# Substitutions in a minibinder against Immunity protein 53

Target, bacterial Immunity protein 53: MRSIVDWLQDWTKTQIDGDWEHEQGISIGMLDNPGWILRADISNYGDFLKASEPLGRDNDEDWIDFEIRIIAKTYVYIEIFGDINKLNQILHSFKAIIEELEEIEKRGIGILSSQRIKEIIDSVSQSLKKKS

Starting minibinder: GIKEKVDMLRQLVEDLKALIEEVKAGGDPADYLQRMDGLDSDVDDVYDEYEALVAALGAENYPDLVAEFEALLKEYVDLDKEFSYEYWNLKYSN

Co-folded model of the target and the binder:
């Protein structure tokens, strides 16, 4: 069974093209509040995404959210962020979102909506709780 | 022309730098997201006009301006990342 970190390494290798990794690539960092943010250049899937704003949080101690940024119709990022306990969920959510984008890409048509991304994030959360 | 679009993008880069400094100083985060959306919309408009000009005039005829526009766009994207970090720190700070 491959770890989420092994998956992330493998996916990253598929994105390396001489430019992606030298510009934005992928980053994982800390927020001061405290929390985590993953930001990834997913411009290669840009035809299947729309810009979205974060949904907001109801609970300052238990939260995860996301944002799709599109700049100049060319640069597309996903940001997934959450409280200090959310790193594993963020990584698994990113994987699930990428896998869905790859399925849409195989079909050649479709948009991964912000509602669907939220559903993916919630589903990952439930799955991870069951694996305790 | 192309130089006008480069000058407009340069101003948008400076505007984003100023917005980031306002976010670092604190305030009401609801206003900052709307202002960031406005900057993004302006960048999209400038980009569309720039692309049309380059298509009509030939990028090979204006290599320095094309290179400068692309460098400014990359700088804007880097600042967008910084805005996100600063904004989310402010928004979720309790």

All structures and outcomes described here are computed predictions, and none has been checked by experiment.

## L to Y at position 73 and D to Q at position 80

This variant is expected to be a much weaker binder than the start, which remains the working design. On binder helix 3, L73 originally rests against target A72 and Y75, while D80 forms salt bridges with target R39 and R69. The variant cannot be placed reliably on the target, so crowding at 73 and lost charge at 80 are only possible explanations.

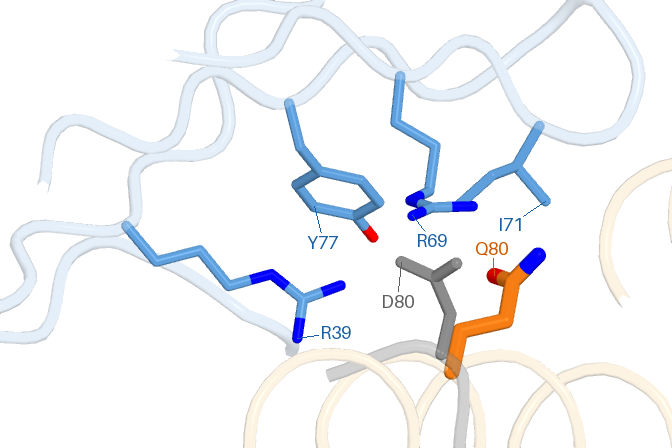
D to Q at position 80, with the old side chain gray, the new one orange and target R39, R69, I71 and Y77 blue. Here and below, any dashes link polar atoms that lie close in one sampled model; only those that persist from model to model count as bonds in the text.

## D to E at position 40 and K to N at position 81

The pair is predicted to diminish binding and is set aside. Lengthening the acid at 40, on helix 2, removes its salt bridge with target R69. Binder N81 gains hydrogen bonds to target Q24 and R69, but these apparently do not offset the losses, which include binder D80's bridge to target R39.

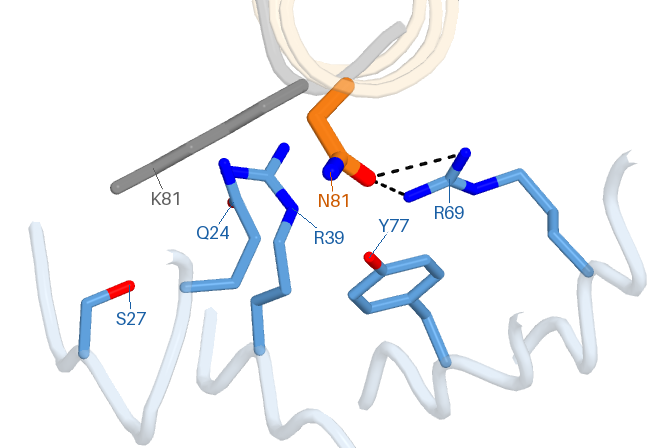
K to N at position 81, with target Q24, R39 and R69.

## D to W at position 40 and K to E at position 81

These substitutions are predicted to destabilize the complex, so the start is retained. Binder W40 trades the salt bridge for packing against target P54 and R69. Binder E81 touches target R39 as lysine does, without forming the salt bridge that its charge might suggest.

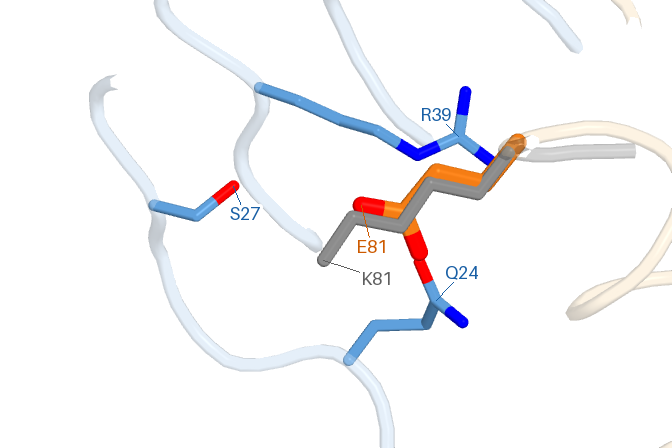
K to E at position 81, with target Q24, S27 and R39.

## M to R at position 36 and D to T at position 40

This variant is expected to be a stronger binder and becomes the working design. On helix 2, M36 only grazes target R69, whereas arginine lies against it and forms a salt bridge with target E67. Binder T40 hydrogen-bonds to target R69, and binder D37 takes over the salt bridge to it. This broader network plausibly outweighs repulsion between the arginines.

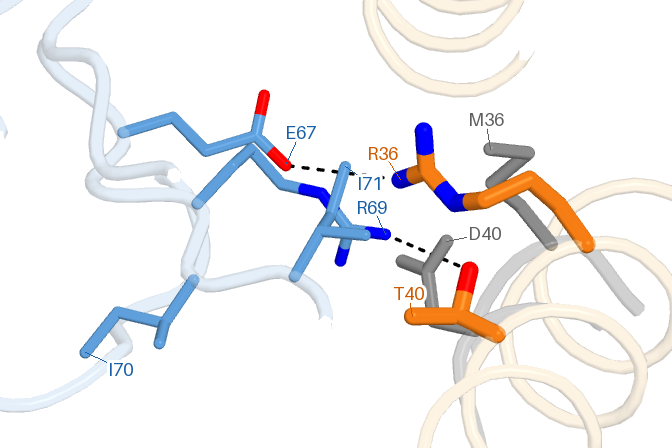
M to R at position 36 and D to T at position 40, with target E67 and R69.

## V to S at position 77 and D to K at position 80

The combination is predicted to be very harmful and is dropped. In the working design, V77 sits against target I71, Y75 and Y77, and D80 pairs with target R69. No dependable bound structure emerges for the variant. Serine may cover the hydrophobic patch poorly, and lysine may repel the arginine.

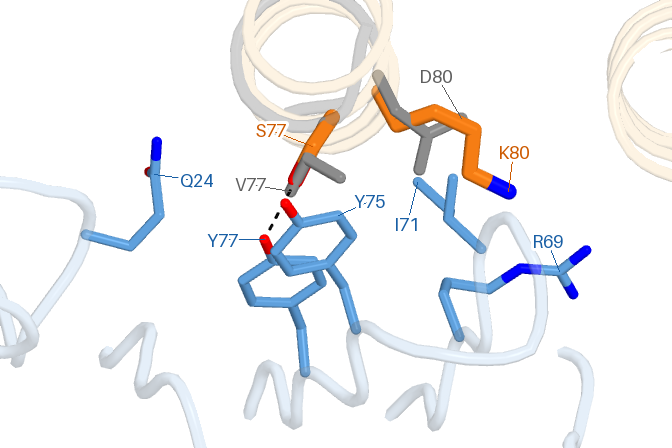
V to S at position 77 and D to K at position 80, with target R69, I71, Y75 and Y77.

## R to K at position 36 and D to F at position 80

Binding is predicted to diminish sharply, and the working design stands. Binder K36 preserves the salt bridge with target E67. Binder F80 lies against target R69 and I71 but loses aspartate's salt bridge and its hydrogen bond to target Y77. Binder T40 also releases target R69, suggesting wider damage to the polar network.

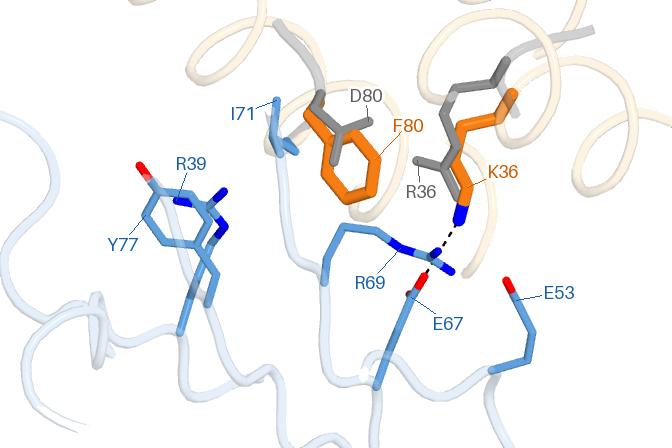
R to K at position 36 and D to F at position 80, with target E67, R69, I71 and Y77.

## K to H at position 81 and W to Y at position 88

Together these helix 3 substitutions are predicted to boost binding, and both are carried forward. Binder H81 exchanges a hydrogen bond to target Q24 for side-chain bonds to target R39 and E79. Where binder W88 contacts only target P54, tyrosine also reaches target N33, D65 and F81 and hydrogen-bonds to target E67. The smaller, hydroxyl-bearing ring may suit this partly acidic surface, although its contribution is not isolated.

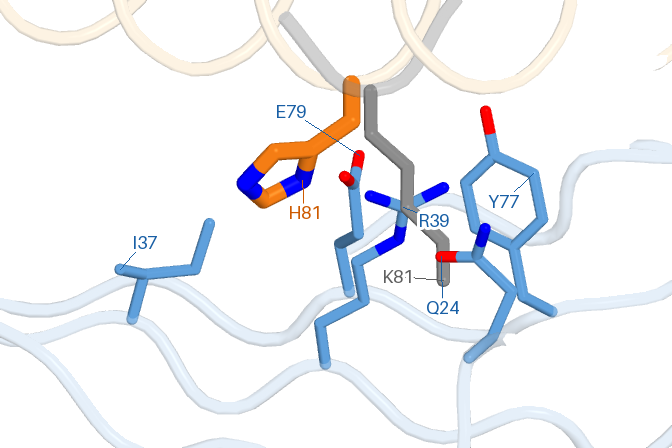
K to H at position 81, with target Q24, R39 and E79.

## D to N at position 44 and H to K at position 81

This pair is predicted to stabilize the complex and enters the working design. On helix 2, N44 keeps aspartate's hydrogen bond to the backbone of target A72. The restored binder K81 gives up histidine's side-chain hydrogen bonds but lies along target R39 and Y77. The benefit may be partly indirect, since binder E51 gains a salt bridge with target K73 and binder V77 gains contact with target Y77.

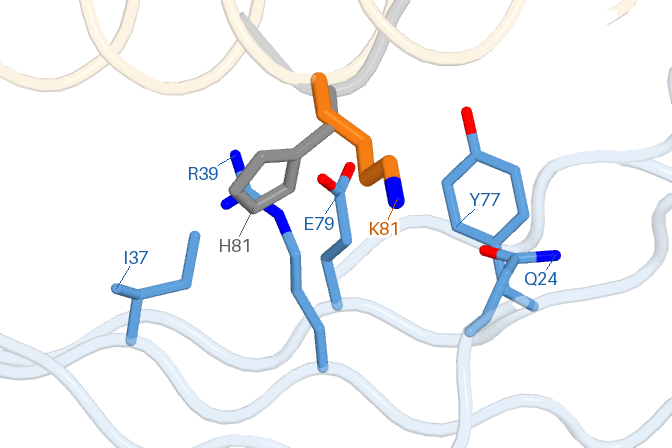
H to K at position 81, with target R39, Y77 and E79.

## R to K at position 36 and D to M at position 80

A weaker binder is expected, so neither substitution is kept. Lysine again pairs with target E67, while methionine retains only the contact with target I71. Binder positions 40 and 80 both lose their polar links to target R69, a likely source of the cost.

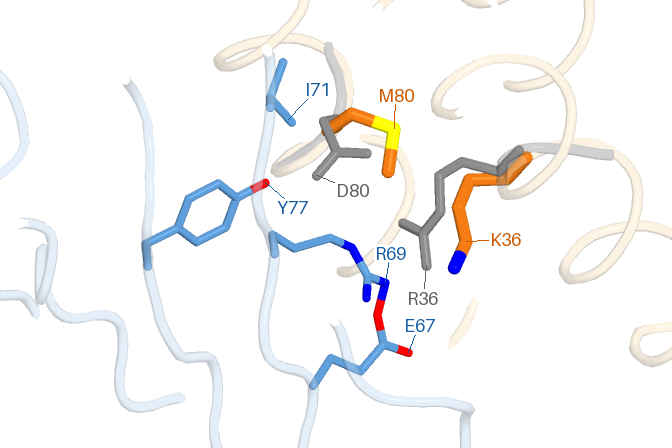
R to K at position 36 and D to M at position 80, with target E67, R69 and I71.

## K to R at position 74 and N to Q at position 94

The substitutions are predicted to be harmless but offer no clear gain, leaving the working design unchanged. Either basic residue at 74, on helix 3, merely brushes the target. At the binder's terminus, Q94 swaps a hydrogen bond to the backbone of target N33 for contact with target D60 and E61, perhaps an even trade.

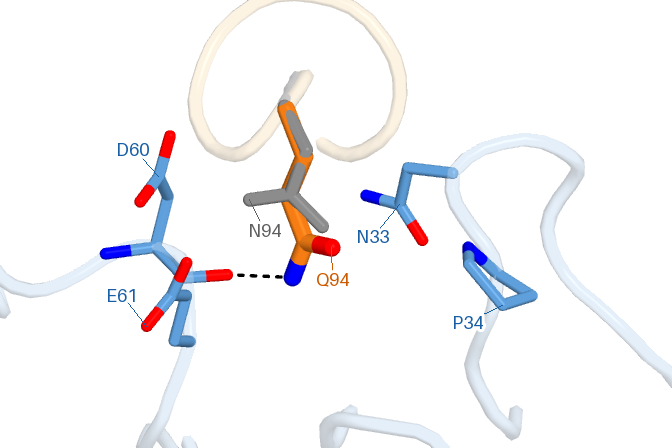
N to Q at position 94, with target N33, D60 and E61.

## R to Y at position 36 and N to M at position 44

This variant is predicted to destabilize the complex severely and is discarded. Tyrosine hydrogen-bonds to target R69 but forfeits the salt bridge with target E67, and binder D37 and T40 lose their bonds to that arginine. Methionine touches target K73 but cannot keep the hydrogen bond to target A72. Helix 2 thus sheds several polar anchors at once, which may explain the size of the effect.

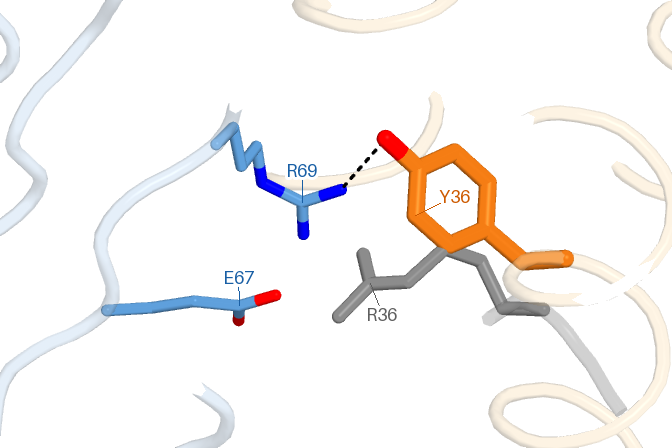
R to Y at position 36, with target E67 and R69.

## Y to F at position 85 and S to R at position 93

Predicted binding is essentially unchanged, and the pair is not adopted. On helix 3, F85 keeps tyrosine's contact with target L31 but lacks the hydroxyl that bonds to target D32. Binder loop position 93 stays at the fringe of the interface. The hydroxyl may be dispensable, or a new salt bridge from binder K91 to target D65 may compensate.

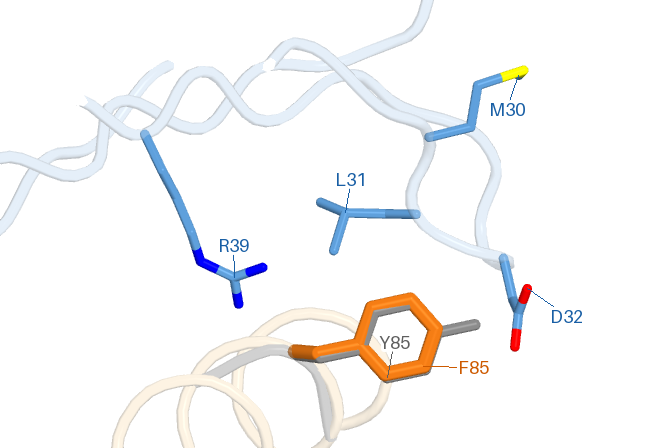
Y to F at position 85, with target L31 and D32.

## D to L at position 80 and Y to F at position 88

These substitutions are predicted to be harmful and are left out. Leucine touches target I71 but cannot reproduce aspartate's bonds to target R69 and Y77. Phenylalanine packs broadly, adding target L31 and W63, yet loses the hydrogen bond to target E67. Extra nonpolar contact seems a poor replacement for these polar links.

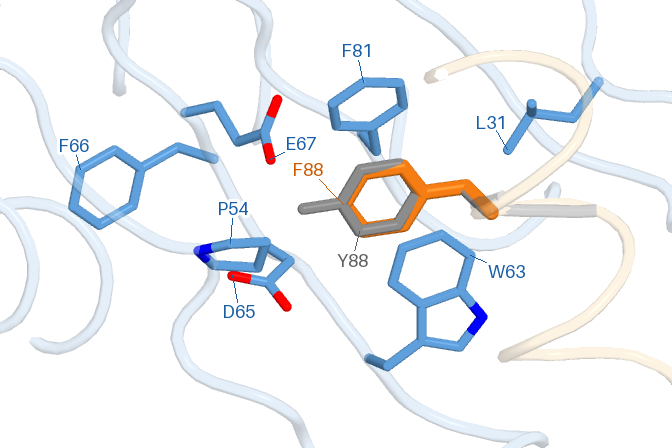
Y to F at position 88, with target L31, P54, W63, E67 and F81.

## D to N at position 80 and K to R at position 81

The variant is expected to be a weaker binder than the working design, which stays. Asparagine is close to aspartate in shape, yet loses the bonds to target R69 and Y77. Binder R81 keeps lysine's contacts and adds a hydrogen bond to target Q24, so the missing charge at 80 is the likelier, though unproven, cause.

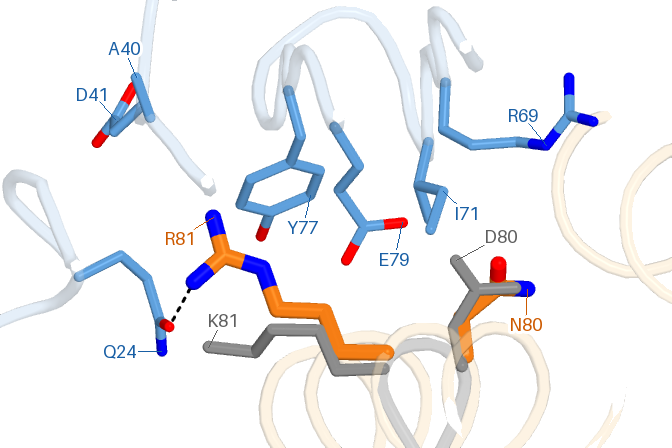
D to N at position 80 and K to R at position 81, with target Q24, R69, I71 and Y77.

## Y to H at position 88 and N to Q at position 89

This helix 3 pair is predicted to diminish binding and is not retained. Histidine still meets target P54 and F81 but no longer reaches target D65 or E67. Glutamine keeps the hydrogen bond to the target backbone at D32 and loses the one at N33. Either loss could contribute.

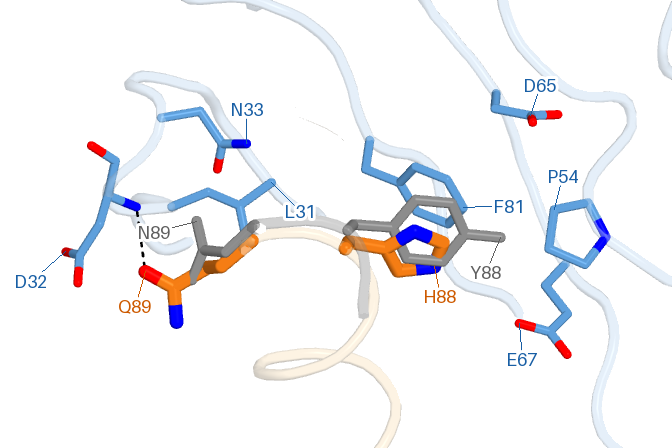
Y to H at position 88 and N to Q at position 89, with target D32, N33, P54, E67 and F81.

## K to W at position 74 and Y to M at position 85

A less stable complex is predicted, so the working design is kept. Tryptophan gains packing against target E23, Q24 and Y75, while methionine contacts target L31 and I37 without bonding to target D32. The added packing may be outweighed by that loss and others, including binder E51's salt bridge with target K73.

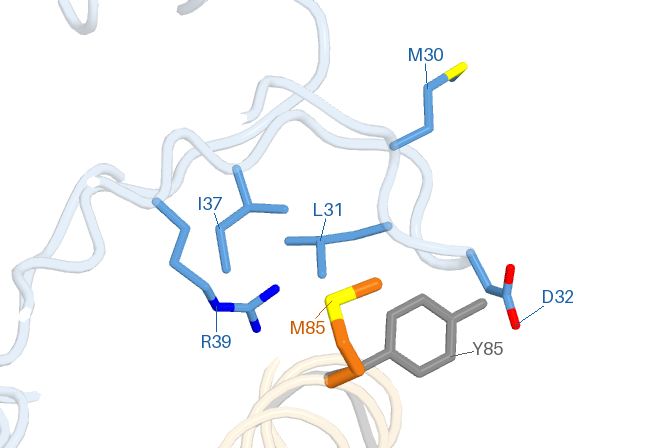
Y to M at position 85, with target L31, D32 and I37.

## K to M at position 81 and Y to R at position 85

The combination is predicted to be harmful and is not carried forward. Methionine largely reproduces lysine's contacts. Arginine hydrogen-bonds to the backbone of target M30 but abandons target L31 and D32 and brings positive charge near target R39, a plausible penalty.

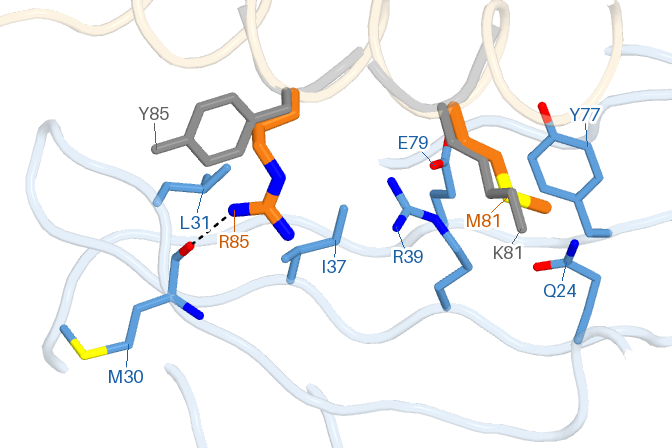
K to M at position 81 and Y to R at position 85, with target M30, L31, R39 and Y77.

## The resulting design

The best design overall carries M to R at position 36, D to T at position 40, D to N at position 44 and W to Y at position 88. It is expected to be a much stronger binder than the start, and its interface is modelled with confidence.

Final sequence: GIKEKVDMLRQLVEDLKALIEEVKAGGDPADYLQRRDGLTSDVNDVYDEYEALVAALGAENYPDLVAEFEALLKEYVDLDKEFSYEYYNLKYSN

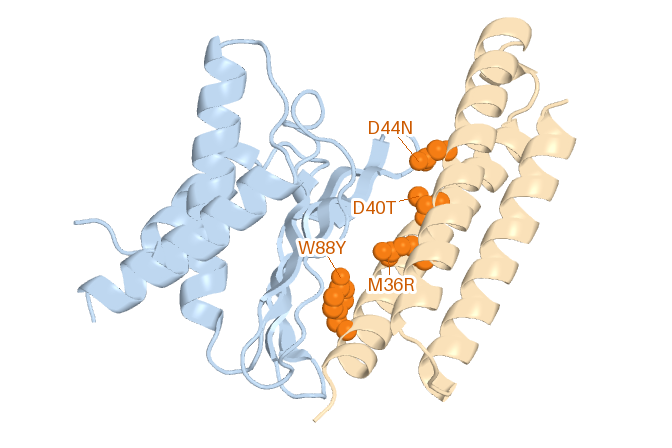
The whole final complex, with the target pale blue, the binder pale orange and side chains that differ from the start as orange spheres.

## What the predictions favor

Because substitutions come in pairs, preferences at single positions are inferences. The predictions favor a polar network around target R69, supplied by binder D37, T40 and D80, with arginine at binder position 36 reaching target E67. Further along helix 2, they favor a hydrogen-bond donor at 44 and an acid at 51 facing target K73.

On helix 3, the favored pattern places hydrophobic L73, Y76 and V77 over the target patch around I71 and Y75, and a long lysine at 81 along target R39 and Y77. It continues with an aromatic ring at 85 against target L31, tyrosine at 88 bonding to target E67, asparagine at 89 engaging the target backbone, and Y92 against target R57 and W63. Binder positions 93 and 94 appear more tolerant.

The clearest thing to avoid is replacing binder D80, since every variant that does so is predicted to bind more weakly. The predictions also disfavor combinations that strip polar anchors from helix 2, disturb the hydrophobic residues at 73 and 77, or put positive charge at 85 beside target R39.